# Designing a nanobody against an anti-sigma factor antagonist

The target is an anti-sigma factor antagonist from Planctomycetia, possibly a single domain of it: MTNTKRIDVSESASVTVVRFKDSKIIDPESIQELGAELFDLIEQDDRKKLVLNFSDIEFLSSAALGKLITFDKKAKRAGSRLILTNISPEIFQVFAITNLDKLFEIKDTEADGLAVL

The starting nanobody, numbered sequentially along its chain: QVQLVETGGGLVQAGGSLRLSCAASGNISDLLATGWYRQAPGKQRELVAAIYIDGVTIYADSVQGRFTISRDNAKNAVYLQMNSLTPEDTAVYFCNAWDVAVSGGSYLYHYWGQGTQVTVSS

This is the structural model for those sequences.
């Protein structure tokens, strides 16, 4: 298992569950590290079923959202399924207004995400 | 601040094509998304297409396969190629952009153009 700086990775019923170590991911170095750690789950580890749990996230920048969009694109290309869960109402408003809710598969809770994978 | 100016609207026959252009006064390469909305008389403004910072695109169901959004970061421009137009596409088309502010808190900034009229005759 890789020692990651930005994400916590666990397994539940053959699903990779990802939590964020930071509530705010703002500086360019942290954003690049986040992207690299997420992309490795697809490109290096070939994870096929993923839940990204946002319970610990309070803030996302355009650059961080860009990494998530790229991550979803890489997952789709590899035949992996990515579900985002536990997005706060404030952050979900950003997803809805910017139409990211049309791009991502989103469920209310981690349990809901696991139930469809 | 980003200012957006649309061009390319006009009158076109059903089945025809138009290409809308949106020139930006500021750098658009770091914005979360740029795109197009439209508003027909008596209707709410609706998403037509968007292109995100990483290049991923989305389209409204009603235009999928007929419209293509593209971006030229070097020219600070966003384009909408509209093919197979129908009278139902008649609307004012607005270029827009979104950004999520990093400094000073979590804010969603909206930038809107003035709009360009597209009229599709039967």

Every structure and binding change here is predicted by computer, not measured.

## 1. What does L108V do?

The binder's Leu108, in CDR3, rests against the target's Ile97. Shortening it to valine is expected to make little difference, so the starting design remains the incumbent. Val108 touches the target's Val94, Ile97 and Thr98, but the wider contact brings no clear benefit.

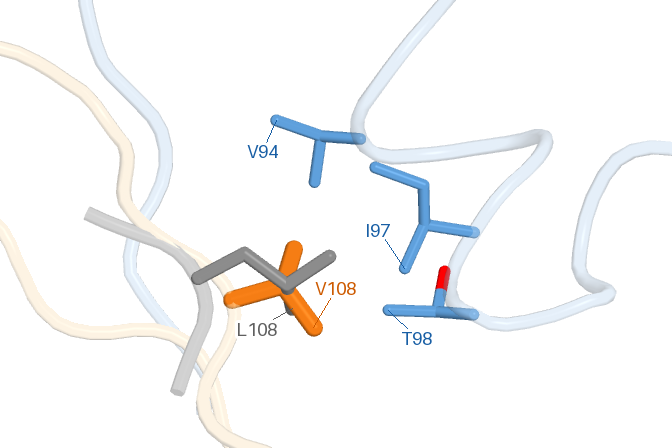
L108V, with the old side chain gray, the new one orange, and the target's Val94, Ile97 and Thr98 blue. Here and below, any dashes link polar atoms that lie close in one sampled model; the text goes by what most predictions agree on, which may be fewer bonds.

## 2. How does D54R+I58L fare?

In CDR2, Asp54 touches the target's Ile69 and hydrogen-bonds to Thr70, while Ile58 meets the target's Asn99. The pair is expected to hurt and is dropped. Leu58 adds contact with the target's Lys102, but Arg54 loses the hydrogen bonds and puts positive charge near the target's Lys67. Arginine is the likelier culprit, though it is not tested alone.

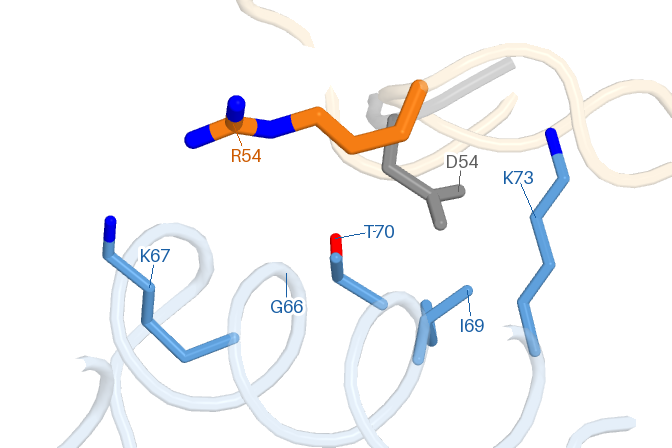
D54R beside the target's Lys67, Ile69, Thr70 and Lys73.

## 3. What about G105L+S106D?

CDR3's Gly105 grazes the target's Phe59, and Ser106 leans on it. Predicted binding hardly moves, and the incumbent stays. Neither new residue holds a steady contact, while the binder's Val100 picks up Phe59, perhaps compensating.

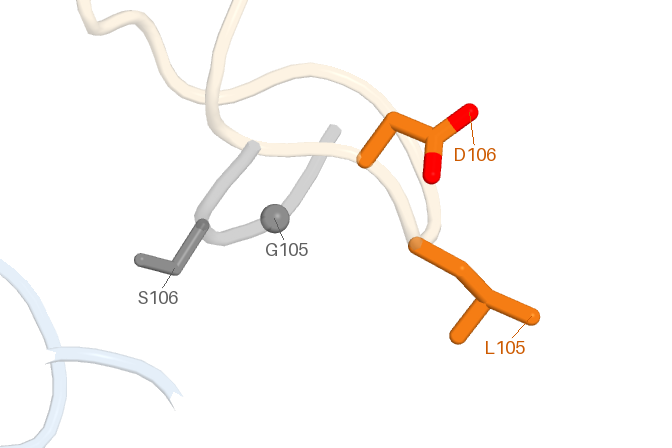
G105L+S106D, with the old binder overlaid on the new pose and no target residue near enough to draw.

## 4. What happens with L32F+V102F?

Leu32 in CDR1 contacts the target's Ser62, Leu65 and Thr98, and Val102 in CDR3 contacts its Ile26 and Ser61. This mutant is expected to hurt binding, so it is set aside. Phe32 extends to the target's Ile69 and Leu100, while Phe102 trades its old partners for Phe59. The rings may be too bulky, but the contacts identify no culprit.

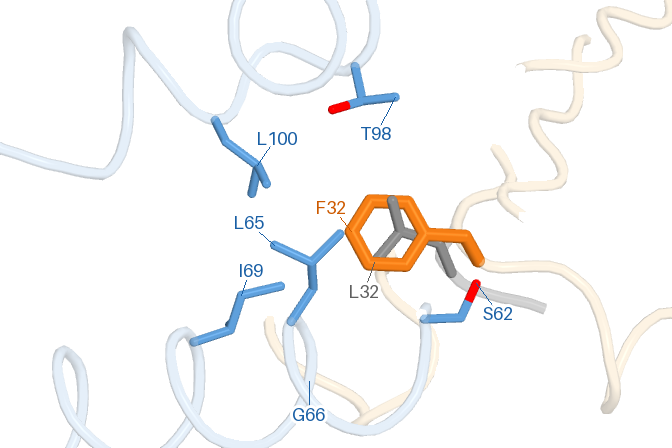
L32F among the target's Ser62, Leu65, Ile69, Thr98 and Leu100.

## 5. Does G105T matter?

The binder's Gly105 makes only glancing contact with the target's Phe59. Threonine is expected to be neutral and is not kept. It merely skims Phe59 too, suggesting that this position lies outside the working interface.

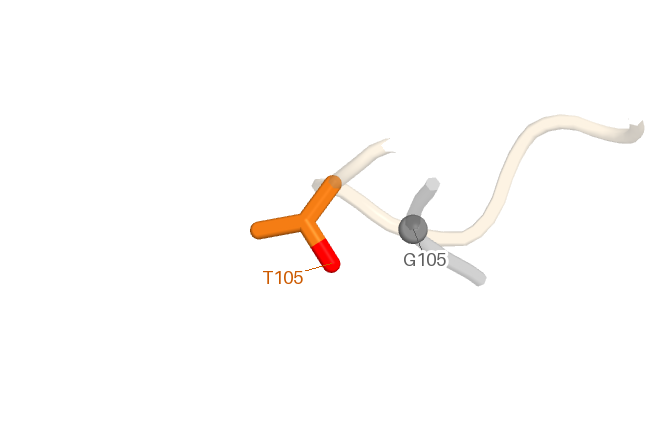
G105T, with the old binder overlaid on the new pose and no target residue within drawing range.

## 6. What comes of W98F?

Trp98 in CDR3 lies against the target's Thr98. Phenylalanine is expected to help, and this mutant becomes the incumbent. Phe98 meets the target's Ile97 as well as Thr98, and the binder's Leu108 gains contact with the target's Val94. A single ring probably settles into this largely nonpolar patch more easily than tryptophan's fused pair.

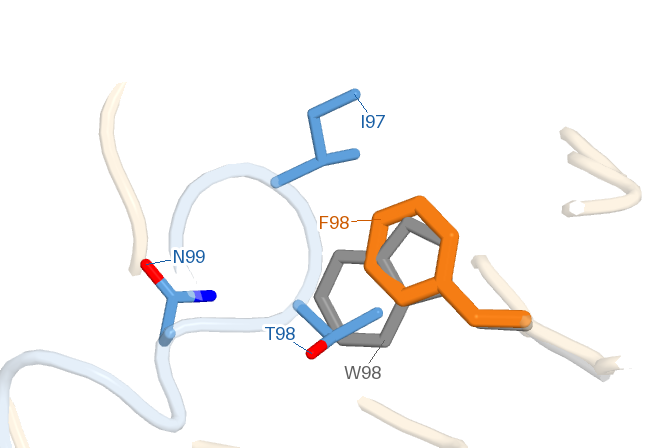
W98F next to the target's Ile97, Thr98 and Asn99.

## 7. How does Y52F compare?

CDR2's Tyr52 sets its ring against the target's Ile69 and Leu100 and hydrogen-bonds to the backbone of Thr98 and Asn99. Removing its hydroxyl is expected to hurt badly, and tyrosine stays. Phe52 keeps the ring contacts but cannot make those bonds, and the binder's Asp54 loses its bond to the target's Thr70 backbone. The hydroxyl likely anchors the surrounding loop.

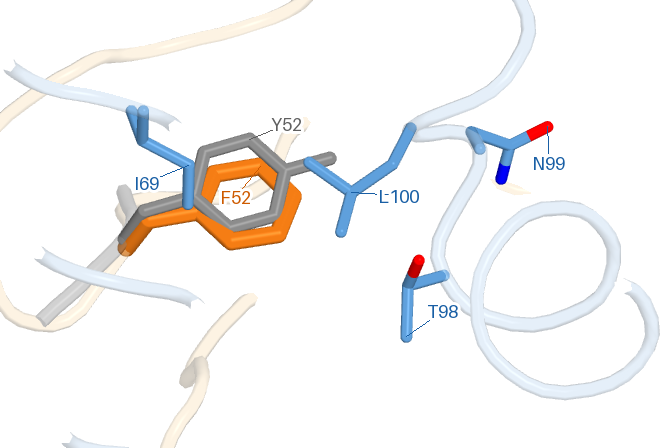
Y52F with the target's Ile69, Thr98, Asn99 and Leu100.

## 8. What does H110D change?

His110 in CDR3 just brushes the target's Ile97. Aspartate is expected to help, so it joins Phe98 in the incumbent. Asp110 has no steady partner, leaving no direct explanation. The effect may come through loop shape, since the binder's Val100 gains a backbone-to-backbone hydrogen bond with the target's Ser62 and contact with Leu65.

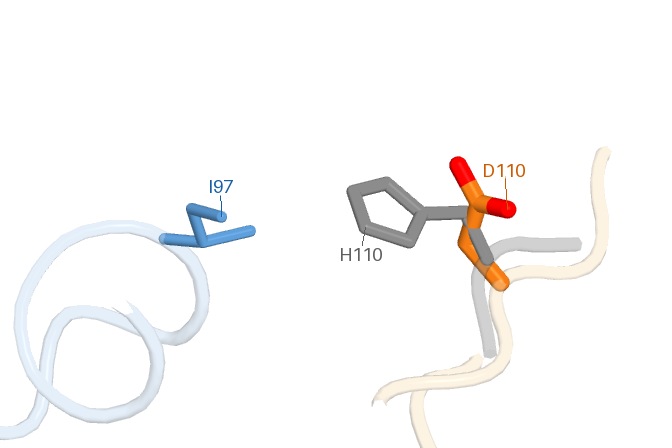
H110D near the target's Ile97.

## 9. What is the effect of A101L?

CDR3's Ala101 has no lasting contact with the target. Little change in binding is expected from leucine, and alanine remains. Leu101 finds no partner either, so its extra nonpolar surface probably goes unused.

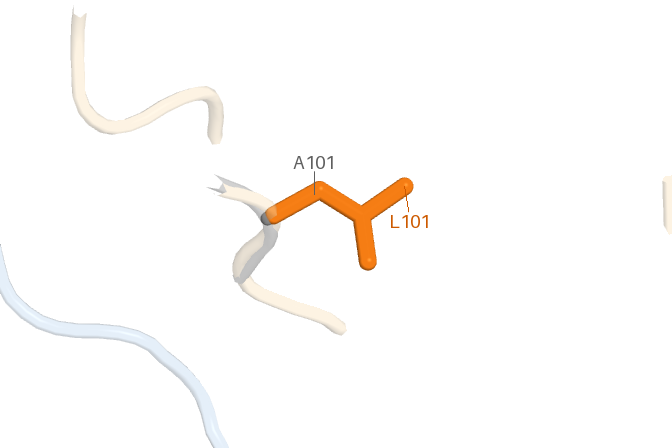
A101L, with no target residue close enough to show.

## 10. How does V102G turn out?

The binder's Val102 now touches the target's Ile26, Phe59 and Ser61. Removing its side chain is expected to leave binding much as it is, and the incumbent stands. Gly102 only skirts Phe59, which suggests that valine's contacts contribute little.

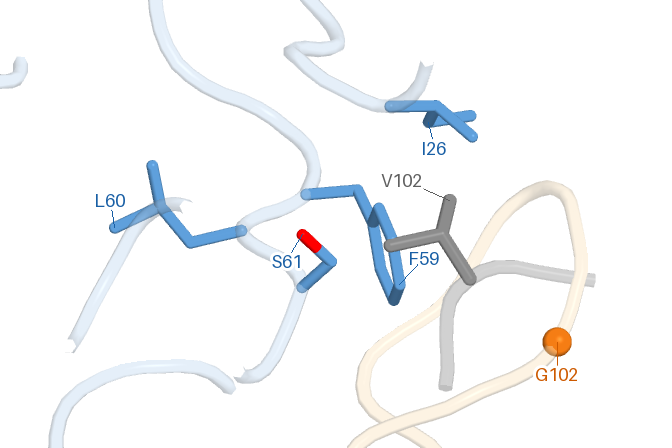
V102G beside the target's Ile26, Phe59, Leu60 and Ser61.

## 11. Where does S106F+L108Y lead?

In CDR3, Ser106 lightly brushes the target's Glu58, Phe59 and Leu60, while Leu108 rests on its Ile97. Together the mutations are expected to hurt, and neither is kept. Phe106 reaches the target's Phe59, Glu90 and Ile91, and Tyr108 hydrogen-bonds to Gln93. However, the binder's Tyr52 loses its bond to the target's Asn99, and Leu32 and Val100 shed contacts. The added bulk may shift the whole nanobody.

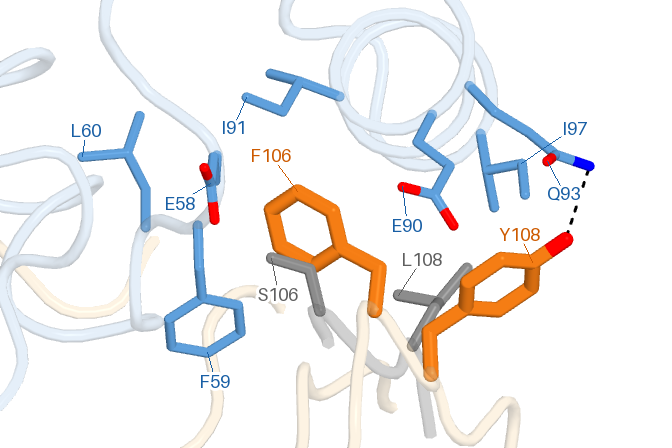
S106F+L108Y with the target's Phe59, Glu90, Ile91, Gln93 and Ile97.

## 12. What about V56T+I58L?

In CDR2, Val56 touches the target's Ile69 and Lys73, and Ile58 touches its Asn99. This combination is expected to help, and both mutations enter the incumbent. Thr56 keeps Ile69 and hydrogen-bonds to Lys73, which also forms a salt bridge with the binder's Asp54. Leu58 moves onto the target's Lys102 and Leu103. These gains seem to outweigh the loss of binder Tyr52's bond to Asn99, though neither mutation can be credited alone.

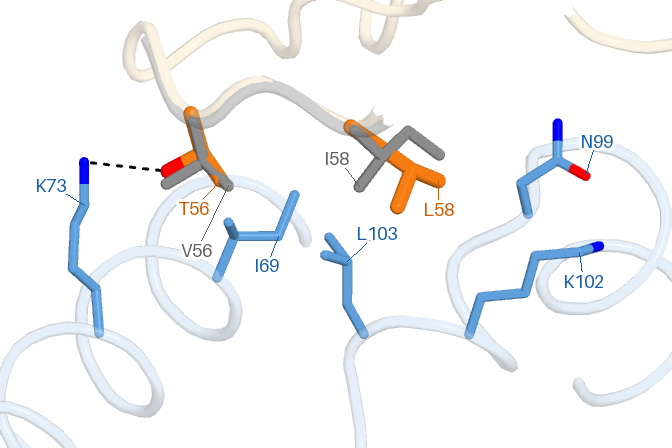
V56T+I58L facing the target's Ile69, Lys73, Asn99, Lys102 and Leu103.

## 13. What does L58G do?

The binder's Leu58 lies along the target's Lys102 and Leu103. Cutting it back to glycine is expected to hurt, so leucine is retained. Gly58 has no steady contact, and the binder's Val100 and Tyr107 lose some of theirs. Nonpolar packing here probably steadies the pose, although glycine may also loosen the backbone.

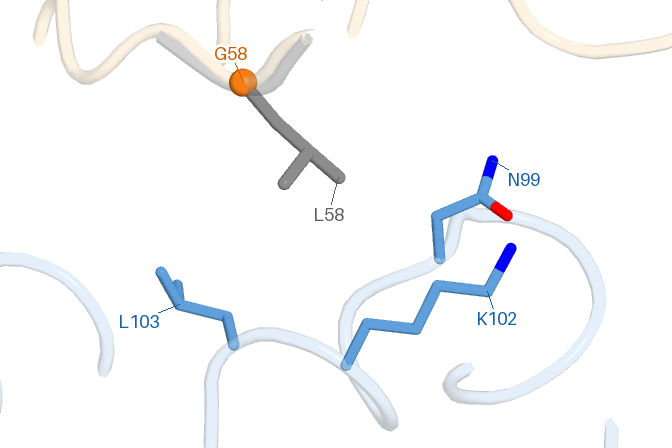
L58G opposite the target's Asn99, Lys102 and Leu103.

## 14. How does F98G fare?

The binder's Phe98 covers the target's Ile97 and Thr98. Glycine is expected to hurt binding and is discarded. Those contacts vanish, and the binder's Val100 loses the target's Ser61, Leu65 and the backbone-to-backbone bond with Ser62. The ring likely both fills space and props up CDR3.

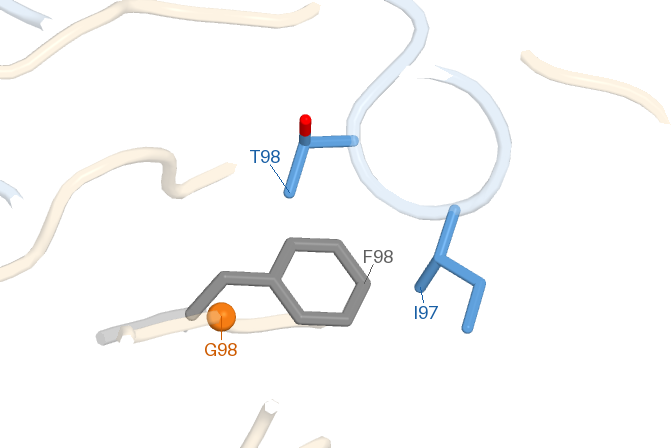
F98G by the target's Ile97 and Thr98.

## 15. What happens with F98Y?

This mutation adds a hydroxyl to the binder ring that meets the target's Ile97 and Thr98. No real change in binding is expected, and Phe98 carries on. Tyr98 keeps the same partners without hydrogen-bonding to the target, consistent with ring size being what matters.

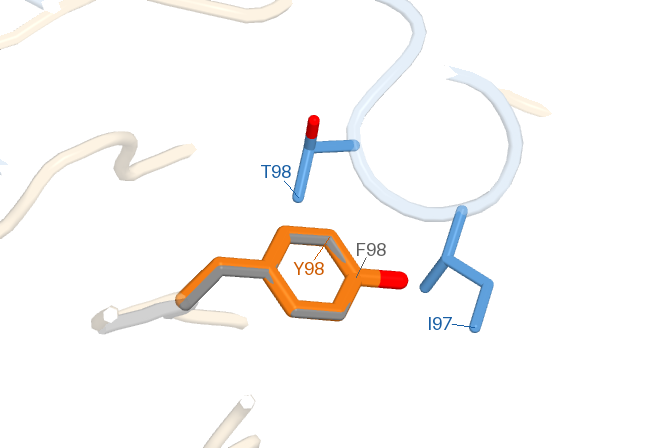
F98Y against the target's Ile97 and Thr98.

## 16. Does V100L make a difference?

CDR3's Val100 contacts the target's Ser61 and Leu65, and its backbone hydrogen-bonds to Ser62. Leucine is expected to bind about equally well and is not adopted. It preserves these interactions and adds the target's Leu60 and Val94, but the binder's Tyr107 loses Phe59 and Val94. The gains and losses may cancel.

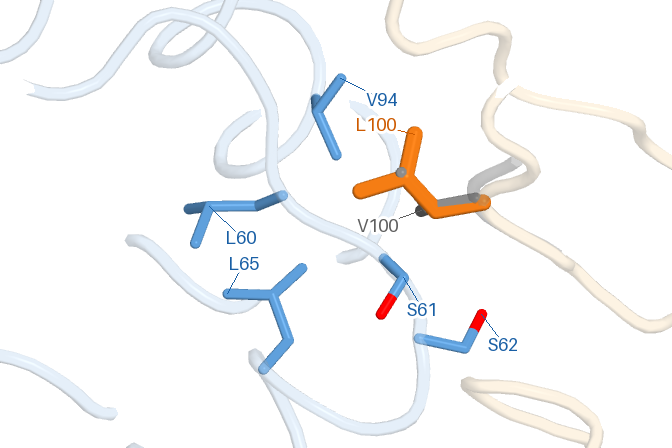
V100L among the target's Leu60, Ser61, Ser62, Leu65 and Val94.

## 17. What comes of Y107V?

Tyr107 in CDR3 touches the target's Phe59 and Val94 and hydrogen-bonds to the Leu60 backbone. Valine is expected neither to help nor to hurt, so the incumbent holds. Val107 makes no steady contact, but the binder's Ser106 takes over the bond to Leu60, and Val102 gains the target's Ile26 and Ser61. The loop appears able to compensate.

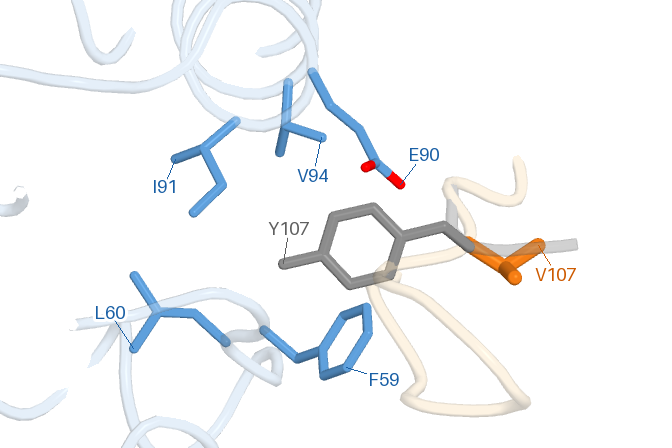
Y107V near the target's Phe59, Leu60, Glu90, Ile91 and Val94.

## What this target wants

The best design carries V56T+I58L+W98F+H110D. It has a confidently modelled interface and is predicted to bind far better than the start.

Its sequence: QVQLVETGGGLVQAGGSLRLSCAASGNISDLLATGWYRQAPGKQRELVAAIYIDGTTLYADSVQGRFTISRDNAKNAVYLQMNSLTPEDTAVYFCNAFDVAVSGGSYLYDYWGQGTQVTVSS

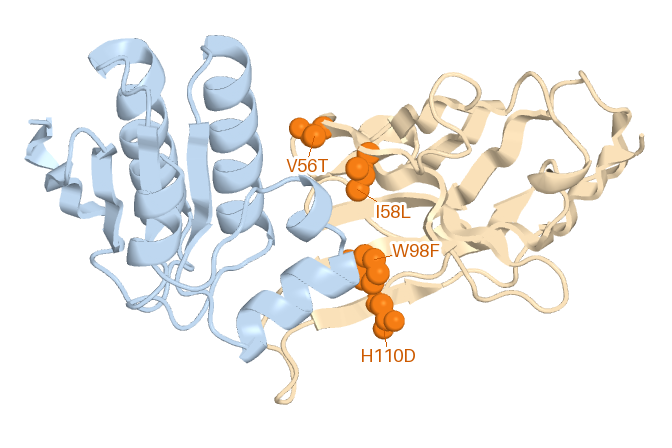
The final complex, with the target pale blue, the binder pale orange, and side chains that differ from the start as orange spheres.

In CDR2, the predictions strongly favor Tyr52, with its ring against the target's Ile69 and Leu100 and its hydroxyl bonded to the Thr98 backbone. They also favor acidic Asp54 and small, polar Thr56 facing the target's Lys73, and an aliphatic side chain at binder position 58 against Lys102 and Leu103.

In CDR3, they favor a single aromatic ring at position 98 over the target's Ile97 and Thr98. Valine or leucine suits binder position 100, whose backbone bonds to the target's Ser62, and aspartate at 110 seems to help indirectly. Binder positions 101, 102 and 105–108 tolerate some change but yield no predicted gain. The binder's Leu32 also stays in contact, as do Tyr37, Leu47 and Asp99, which were never varied.

The predictions argue against removing the binder's Tyr52 hydroxyl or placing glycine at 58 or 98. More tentatively, since these came from paired mutations, they disfavor positive charge at 54 and added aromatic bulk at 32 with 102, or at 106 with 108.